Fitting a nanobody to the loops of a Streptomyces protein

A surface made largely of loops poses an awkward chemical problem. Its exposed backbone and polar side chains are already hydrogen-bonded to water, and a binder has to replace those bonds while also covering the greasy groups scattered among them. The target here was such a case: a DUF4304 domain-containing protein from an unclassified Streptomyces, possibly one domain of the full protein.

Target sequence: METTSEVFAGAVRAGIEPGLRRLGFVGSRGCFELRDPEVWRLLGIQKAGGSSSSRVRFTVNVMIMDKSVWEEARTGFSKAPARPNPNNVYGQWGRPRRIGALLPGGVDHWWEVTARTSPERLAAGVLSAVEDYALPFLRGGTP

Starting nanobody: QVQLQESGGGLVQPGGSLRLSCAASGTIIGNNAMGWYRQAPGKERELVASIFNNDDTLYAESVEGRFTISRDNVKNTLYLQMNSLKPEDTAMYYCRDFYSDSWGQGTQVTVSS

Backbone model:
Amino acid sequence: METTSEVFAGAVRAGIEPGLRRLGFVGSRGCFELRDPEVWRLLGIQKAGGSSSSRVRFTVNVMIMDKSVWEEARTGFSKAPARPNPNNVYGQWGRPRRIGALLPGGVDHWWEVTARTSPERLAAGVLSAVEDYALPFLRGGTP
Amino acid sequence: QVQLQESGGGLVQPGGSLRLSCAASGTIIGNNAMGWYRQAPGKERELVASIFNNDDTLYAESVEGRFTISRDNVKNTLYLQMNSLKPEDTAMYYCRDFYSDSWGQGTQVTVSS
Repeated sequence: METTSEVFAGAVRAGIEPGLRRLGFVGSRGCFELRDPEVWRLLGIQKAGGSSSSRVRFTVNVMIMDKSVWEEARTGFSKAPARPNPNNVYGQWGRPRRIGALLPGGVDHWWEVTARTSPERLAAGVLSAVEDYALPFLRGGTP
Repeated sequence: QVQLQESGGGLVQPGGSLRLSCAASGTIIGNNAMGWYRQAPGKERELVASIFNNDDTLYAESVEGRFTISRDNVKNTLYLQMNSLKPEDTAMYYCRDFYSDSWGQGTQVTVSS
């Protein structure tokens, strides 16, 4: 029997990430982008702190960041990455959103994985939320 | 409702140290990016340090090597350890939860001989 962490990793690898690629994202290991020459359009999968052997929670973060704005901003900070991480928030720069804020209810939203979780239904739910709400934000928004 | 309360400021001589605390309620700081800002008289509020949900950190160039941001997820408290303090570090220091866009009321740090 797989651990809950293994169920989560499998669902991400076998369902969610391939589905994100079908939606036009490129990336791996929970960090994805819609390529654009001027703008970082980023999506990240974030596990909650305090996940256990019997329960994993996670959410999706998105970020729009003008590439030239980020290049200027990061010179004021030590060790700032060349590409922002969508699971981070960089103060006043960029437009970060957690997916719950994009859903119709606007309430923080976390998926839960247990031993009883269907990886296929989980992935379908995540991809539906991304397609219907995260993707329009990423494609329609400007920094 | 998110509430943030800073403490630990005070008057200190150059070269001294202070540790700021930010007690949080209504949010789980371990799931959020958090930051410390400061505002000196007549200046704009500026980001000093950030800590992210994966514990990566980011520091303004002016404080790198002297300040350390950290958190205690059990106490739901954010910290800023400030060493080798200089007069230019004098400011009101604010804690911020980036996801709720919430601010504390601030704690004053004054570095003067």

The structures and binding effects below are all model predictions, and experiments might show something different. Residues are numbered sequentially along each chain, with no antibody numbering scheme, and every mutation is in the nanobody.

In the starting model, the nanobody's CDR1 loop met the target's Gln46, Gly49, Val89, Arg98 and Trp110. CDR2 and the nearby framework lay against target residues including Phe77, Asn88 and Tyr90, while CDR3 rested on Val89, Gly91 and Arg98.

The first design changed glycine 30 to arginine and alanine 33 to serine, both in CDR1, and was expected to be a much stronger binder. Arg30 lay against the target's Gly49, where glycine had made no lasting contact. Ser33 kept alanine's packing on the target's Val89 and added a hydrogen bond to its backbone, plausibly because a hydroxyl offers a polar partner with little extra bulk. The pair became the current lead.

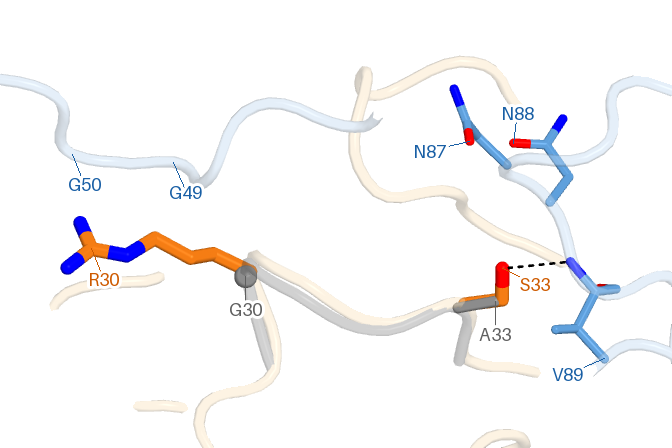
Gly30 to arginine and Ala33 to serine near the target's Gly49 and Val89, with old side chains in gray, new ones in orange and target residues in blue. The close-ups each come from a single predicted structure, whose polar contacts are dashed; the discussion ignores those that don't recur across predictions.

Changing arginine 30 to serine and serine 33 to asparagine was predicted to weaken binding. Ser30 lost the contact with the target's Gly49, while Asn33 bonded to the target backbone at both Asn87 and Val89. Elsewhere, the nanobody's Tyr37 and Tyr99 each lost a hydrogen bond, so the local gain may have come at a wider cost.

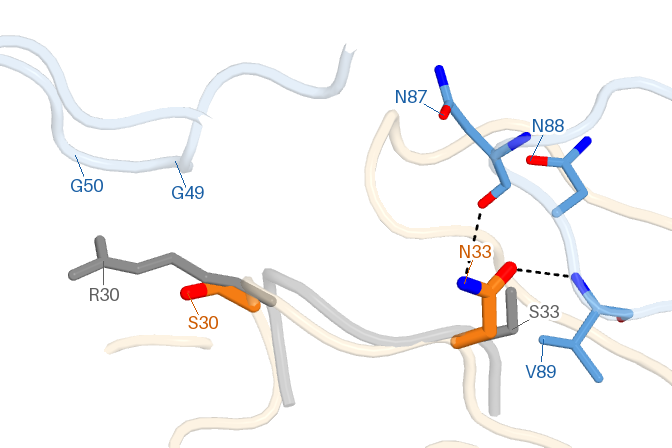
Arg30 to serine and Ser33 to asparagine, with the target's Gly49, Asn87 and Val89.

In CDR2, asparagine 53 to aspartate with leucine 58 to proline was predicted to be strongly deleterious. Asn53 had touched the target's Gln46, and Leu58 its Lys79, Ala80 and Tyr90. The variant could not be placed reliably, so it offered no new contacts to interpret.

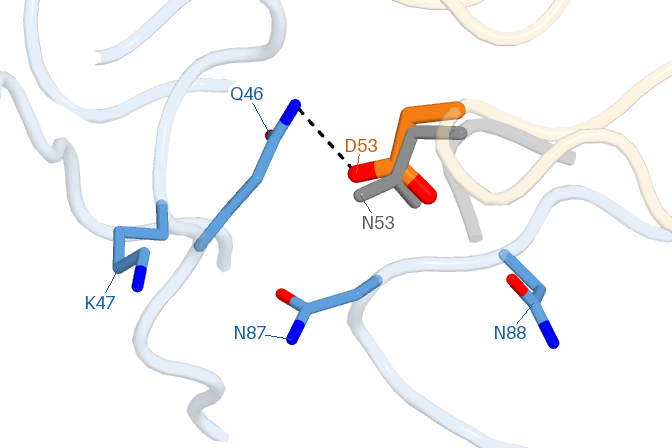
Asn53 to aspartate, beside the target's Gln46, Lys47, Asn87 and Asn88.

Asparagine 53 to serine and, in CDR3, tyrosine 99 to tryptophan were together predicted to boost binding. Ser53 hydrogen-bonded to the target's Gln46, which asparagine had only rested against in the current lead. Trp99 gave up tyrosine's bond to the target's Asn87 backbone, but its larger ring reached beyond Val89 and Arg98 to Asn61, Pro96 and Arg97. Either change could have helped, and both were carried forward.

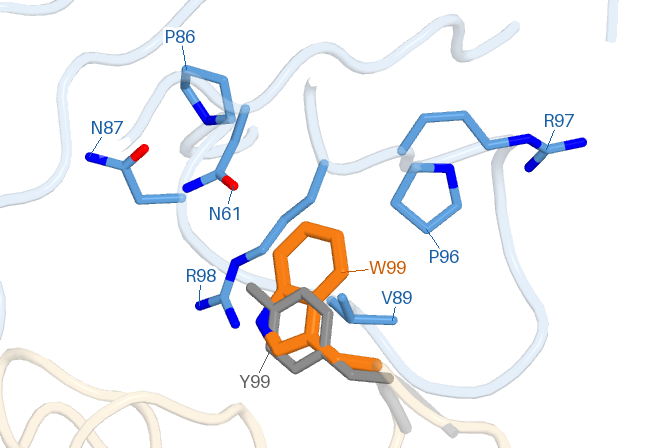
Tyr99 to tryptophan, among the target's Asn61, Val89, Pro96, Arg97 and Arg98.

With asparagine 32 to tyrosine and phenylalanine 52 to threonine, the next design was expected to be a far weaker binder. Asn32 had only grazed the target's Arg98, whereas Tyr32 packed against Arg98 and Trp110 and bonded to Asp108. Thr52 kept the target's Asn88 but lost Tyr90. The nanobody shifted, and its Asn31 and Ser33 lost backbone hydrogen bonds that the new contacts apparently could not replace.

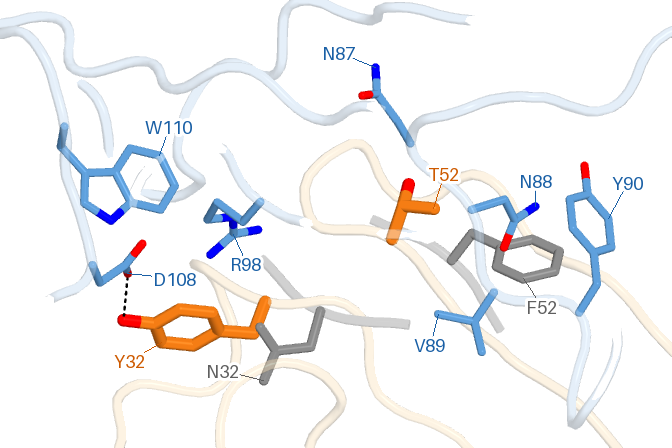
Asn32 to tyrosine and Phe52 to threonine, with the target's Asn88, Tyr90, Arg98, Asp108 and Trp110.

Phenylalanine 52 to tyrosine, paired with serine 53 to aspartate, was predicted to diminish binding sharply. Asp53 still bonded to the target's Gln46. Tyr52 left the target's Tyr90 and bonded to the Val89 backbone, while the nanobody's Ser33 lost its hold on Val89. The added hydroxyl may have competed with Ser33 for the same partner.

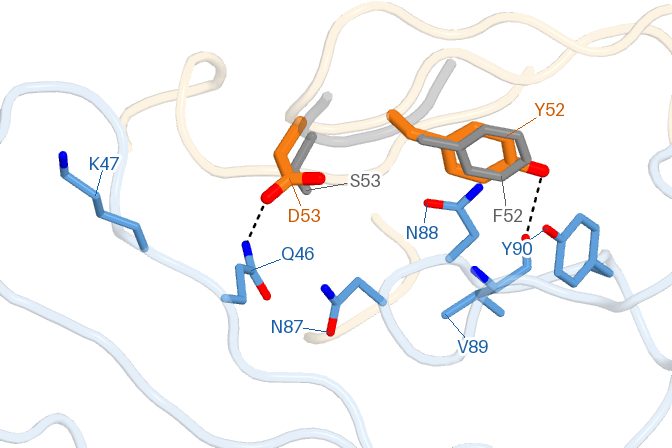
Phe52 to tyrosine and Ser53 to aspartate, near the target's Gln46, Asn88, Val89 and Tyr90.

Asparagine 31 to lysine and serine 33 to arginine were predicted to be highly deleterious, and no dependable binding position emerged. Asn31 had made backbone-mediated hydrogen bonds with the target's Gln46, Gly49 and Arg98, and Ser33 had sat against Val89. Long, charged side chains probably fit poorly in at least one of these close quarters.

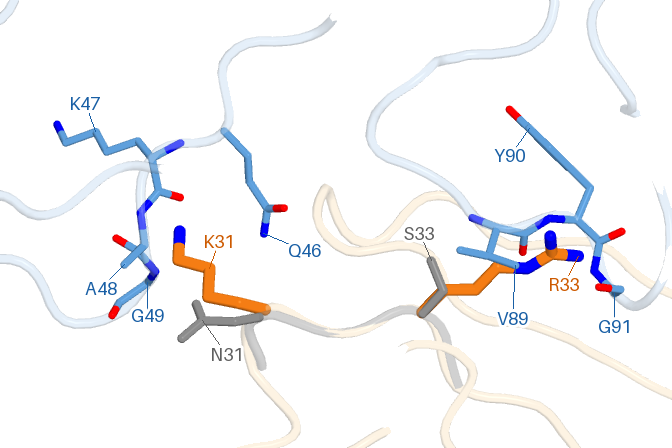
Asn31 to lysine and Ser33 to arginine, laid onto the earlier design's pose near the target's Gln46, Gly49 and Val89.

The predicted effect of tyrosine 59 to isoleucine with phenylalanine 98 to tyrosine was neutral. Either residue at nanobody position 59 merely skimmed the target's Gly76 to Ser78, and either ring at position 98 lay on its Val89 and Gly91. The current lead stayed in place.

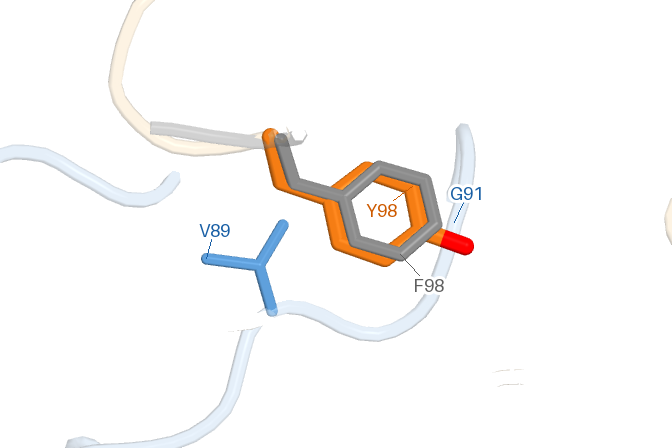
Phe98 to tyrosine, against the target's Val89 and Gly91.

Serine 33 to glycine plus phenylalanine 52 to leucine was predicted to weaken binding greatly. Gly33 lost both the packing and the hydrogen bond at the target's Val89, and Leu52 reached Asn88 but not Tyr90. Both mutations thus loosened the grip on a single target loop.

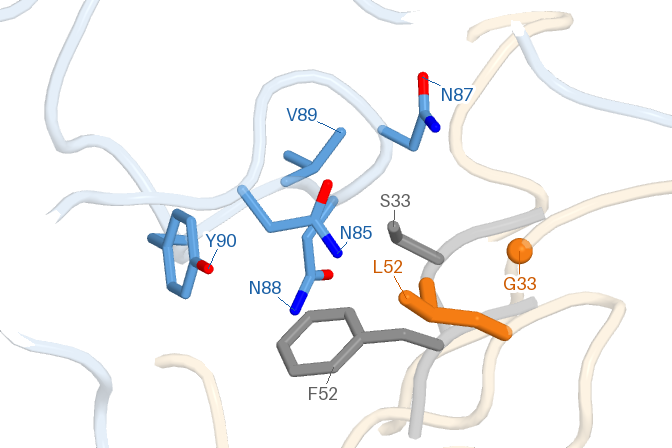
Ser33 to glycine and Phe52 to leucine, along the target's Asn87 to Tyr90.

Within CDR3, phenylalanine 98 to glycine and serine 100 to phenylalanine were predicted to be beneficial. Gly98 surrendered nearly all the ring's contact with the target's Val89 and Gly91, while Phe100 reached Asp108, where serine had found no steady partner. The nanobody's Tyr37 now packed on the target's Gly91 and its Arg96 bonded to that backbone, so removing the ring may have let neighbors move in. This design became the current lead.

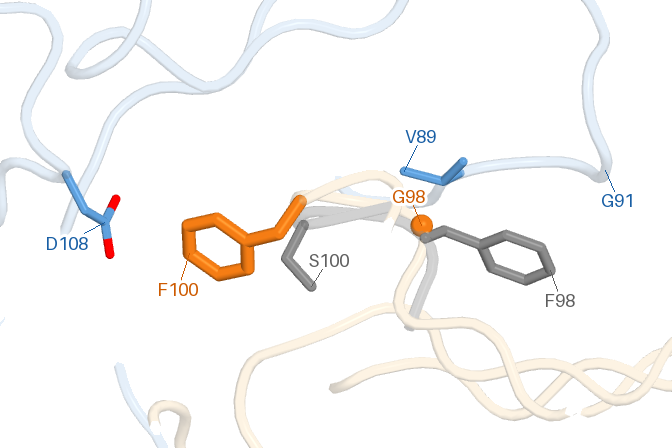
Phe98 to glycine and Ser100 to phenylalanine, with the target's Val89, Gly91 and Asp108.

A design carrying asparagine 54 to lysine and leucine 58 to proline was expected to be a much weaker binder. Lys54 lost only a faint contact with the target's Asn85 and Asn88. Leu58, however, had spanned the target's Phe77, Lys79, Ala80 and Tyr90, and proline retained only Tyr90. Its short reach and constrained backbone make proline the likelier cause, especially as it had featured in an earlier large loss.

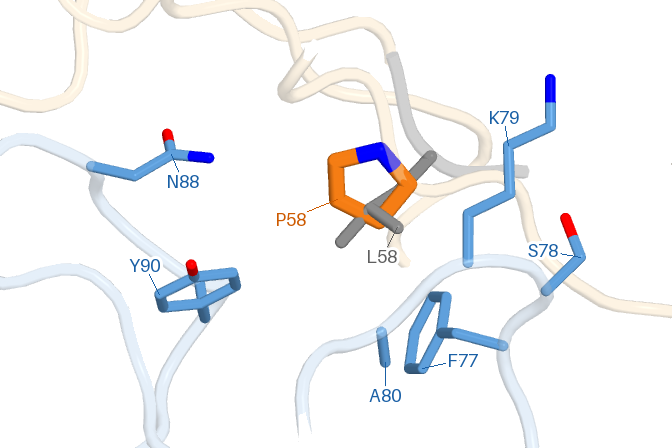
Leu58 to proline, facing the target's Phe77, Lys79, Ala80 and Tyr90.

Serine 33 to lysine with tryptophan 99 to serine was predicted to diminish binding severely. The pair replaced a small hydrogen-bonding partner of the target's Val89 and a broad ring lying between Asn61 and Arg98. With no trustworthy model of the resulting complex, their effects could not be separated.

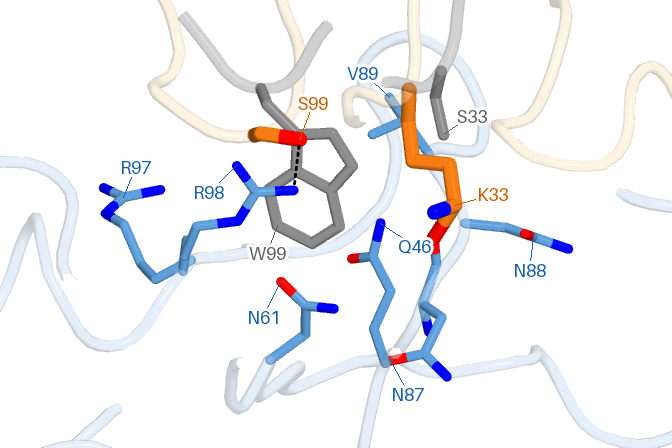
Ser33 to lysine and Trp99 to serine, near the target's Asn61, Val89 and Arg98.

Arginine 96 to histidine and tryptophan 99 to threonine were predicted to leave binding about the same. His96 lost the bond to the target's Gly91 and only brushed Gln92, while Thr99 kept just faint contact with Val89 and Arg98. The contacts do not explain this tolerance, but it suggests that tryptophan was dispensable. Neither mutation was kept.

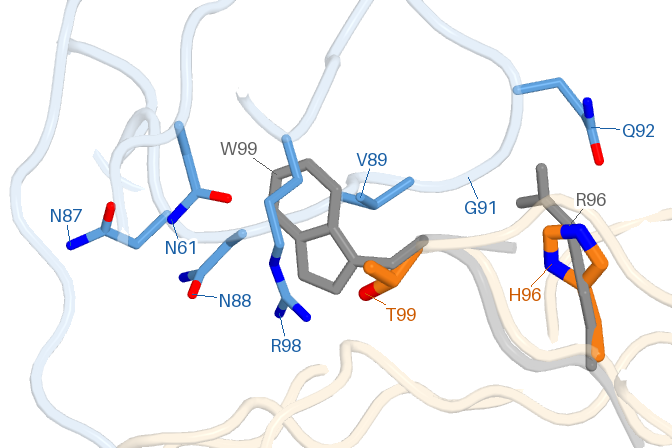
Arg96 to histidine and Trp99 to threonine, with the target's Val89, Gly91, Gln92 and Arg98.

Phenylalanine 52 to methionine with tryptophan 99 to asparagine was predicted to be strongly deleterious. Met52 kept the target's Asn88 and Tyr90 and added Phe77. Asn99 touched only the target's Arg98, including a bond between their backbones, and the nanobody's Ser53 lost its bond to Gln46. Since threonine had been tolerated at 99, suspicion falls on position 52, where a flexible chain may be a poor substitute for a flat ring.

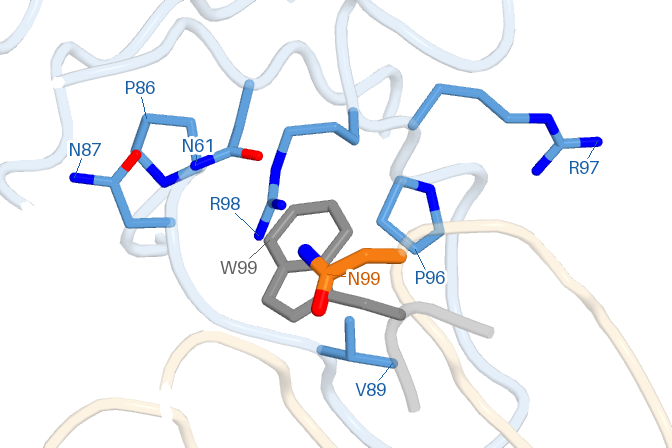
Trp99 to asparagine, among the target's Asn61, Val89, Pro96 and Arg98.

Back in CDR1, asparagine 32 to aspartate and serine 33 to glycine were predicted to weaken binding markedly. Asp32 turned a hydrogen bond with the target's Arg98 into a salt bridge and also bonded to Gln46. But Gly33 again lost the target's Val89, and the nanobody's Asn31 lost its backbone bonds to Gln46 and Arg98. Pairing charges seemingly did not make up for that disruption.

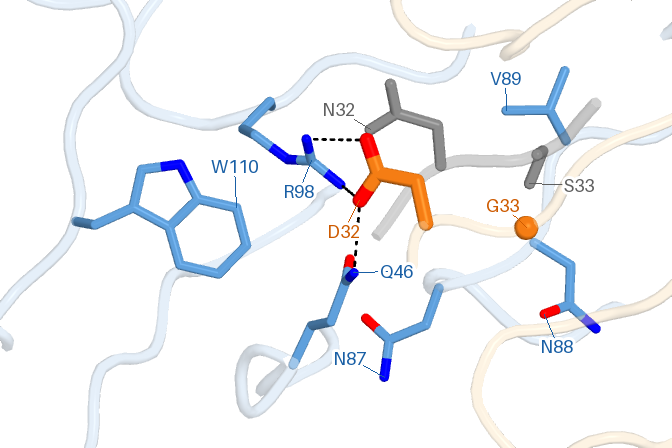
Asn32 to aspartate and Ser33 to glycine, near the target's Gln46, Val89 and Arg98.

Returning arginine 30 to glycine while changing asparagine 54 to aspartate was predicted to be neutral, and the current lead stood. Gly30 lost the target's Gly49, and Asp54 lost a marginal contact with Asn85 and Asn88. This hints that Ser33, more than Arg30, drove the first design's gain.

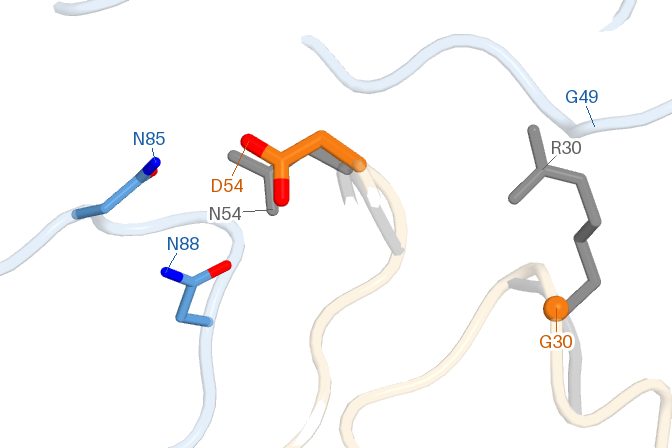
Arg30 to glycine and Asn54 to aspartate, with the target's Gly49, Asn85 and Asn88.

Asparagine 31 to aspartate with phenylalanine 100 to histidine was also expected to make little difference. Asp31, nearly identical in shape to asparagine, preserved the bonds to the target's Gln46, Gly49 and Arg98 and the packing on Ala48 and Trp110. His100 hydrogen-bonded to the target's Asp108 where phenylalanine had packed against it. Neither was adopted.

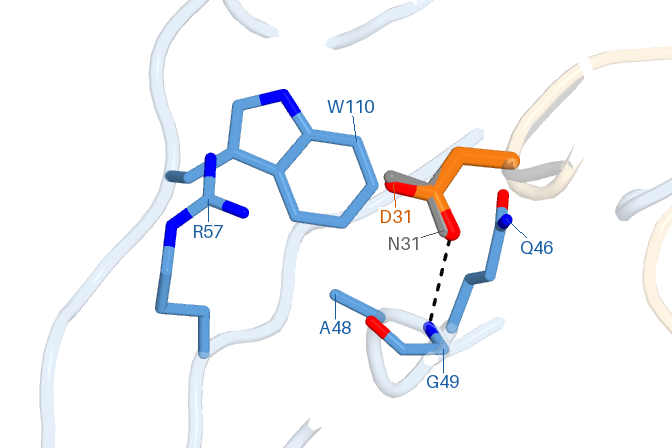
Asn31 to aspartate, beside the target's Gln46, Ala48, Gly49 and Trp110.

The best design overall therefore carried Arg30, Ser33, Ser53, Gly98, Trp99 and Phe100. It had a confidently modelled interface and was expected to be a far stronger binder than the starting nanobody.

Final nanobody: QVQLQESGGGLVQPGGSLRLSCAASGTIIRNNSMGWYRQAPGKERELVASIFSNDDTLYAESVEGRFTISRDNVKNTLYLQMNSLKPEDTAMYYCRDGWFDSWGQGTQVTVSS

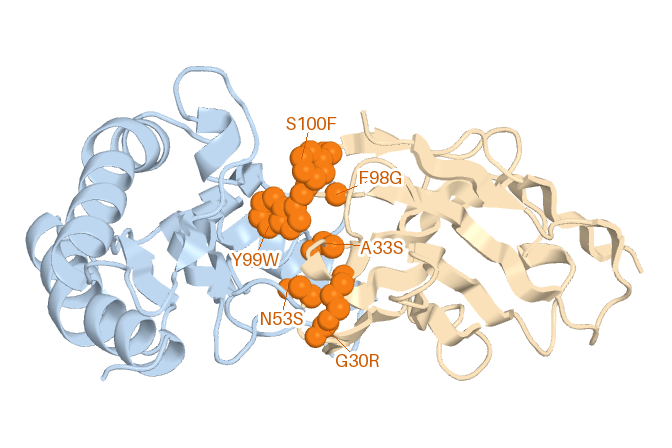
The final complex, with the target in pale blue, the nanobody in pale orange and the side chains that differ from the start as orange spheres.

Because mutations came in pairs, the lessons for single positions are inferences. The predictions favor a close fit to the target's Asn88 to Gly91 loop, with a small hydroxyl at nanobody position 33 bonding to the Val89 backbone and phenylalanine at 52 covering Asn88 and Tyr90. They also favor leucine at 58 bridging the target's Phe77 and Tyr90, serine at 53 facing Gln46, and asparagine or aspartate at 31 preserving the backbone bonds around Gln46, Gly49 and Arg98. In CDR3 they favor glycine at 98 combined with a ring at 100 toward the target's Asp108. Tryptophan at 99 covered a broad patch but appeared replaceable, and positions 30, 54 and 59 looked forgiving. The predictions argue against glycine or long basic side chains at 33, any of the tested replacements for Phe52, aspartate at 53, proline at 58, and new contacts at 32 that come at the expense of CDR1's backbone hydrogen bonds.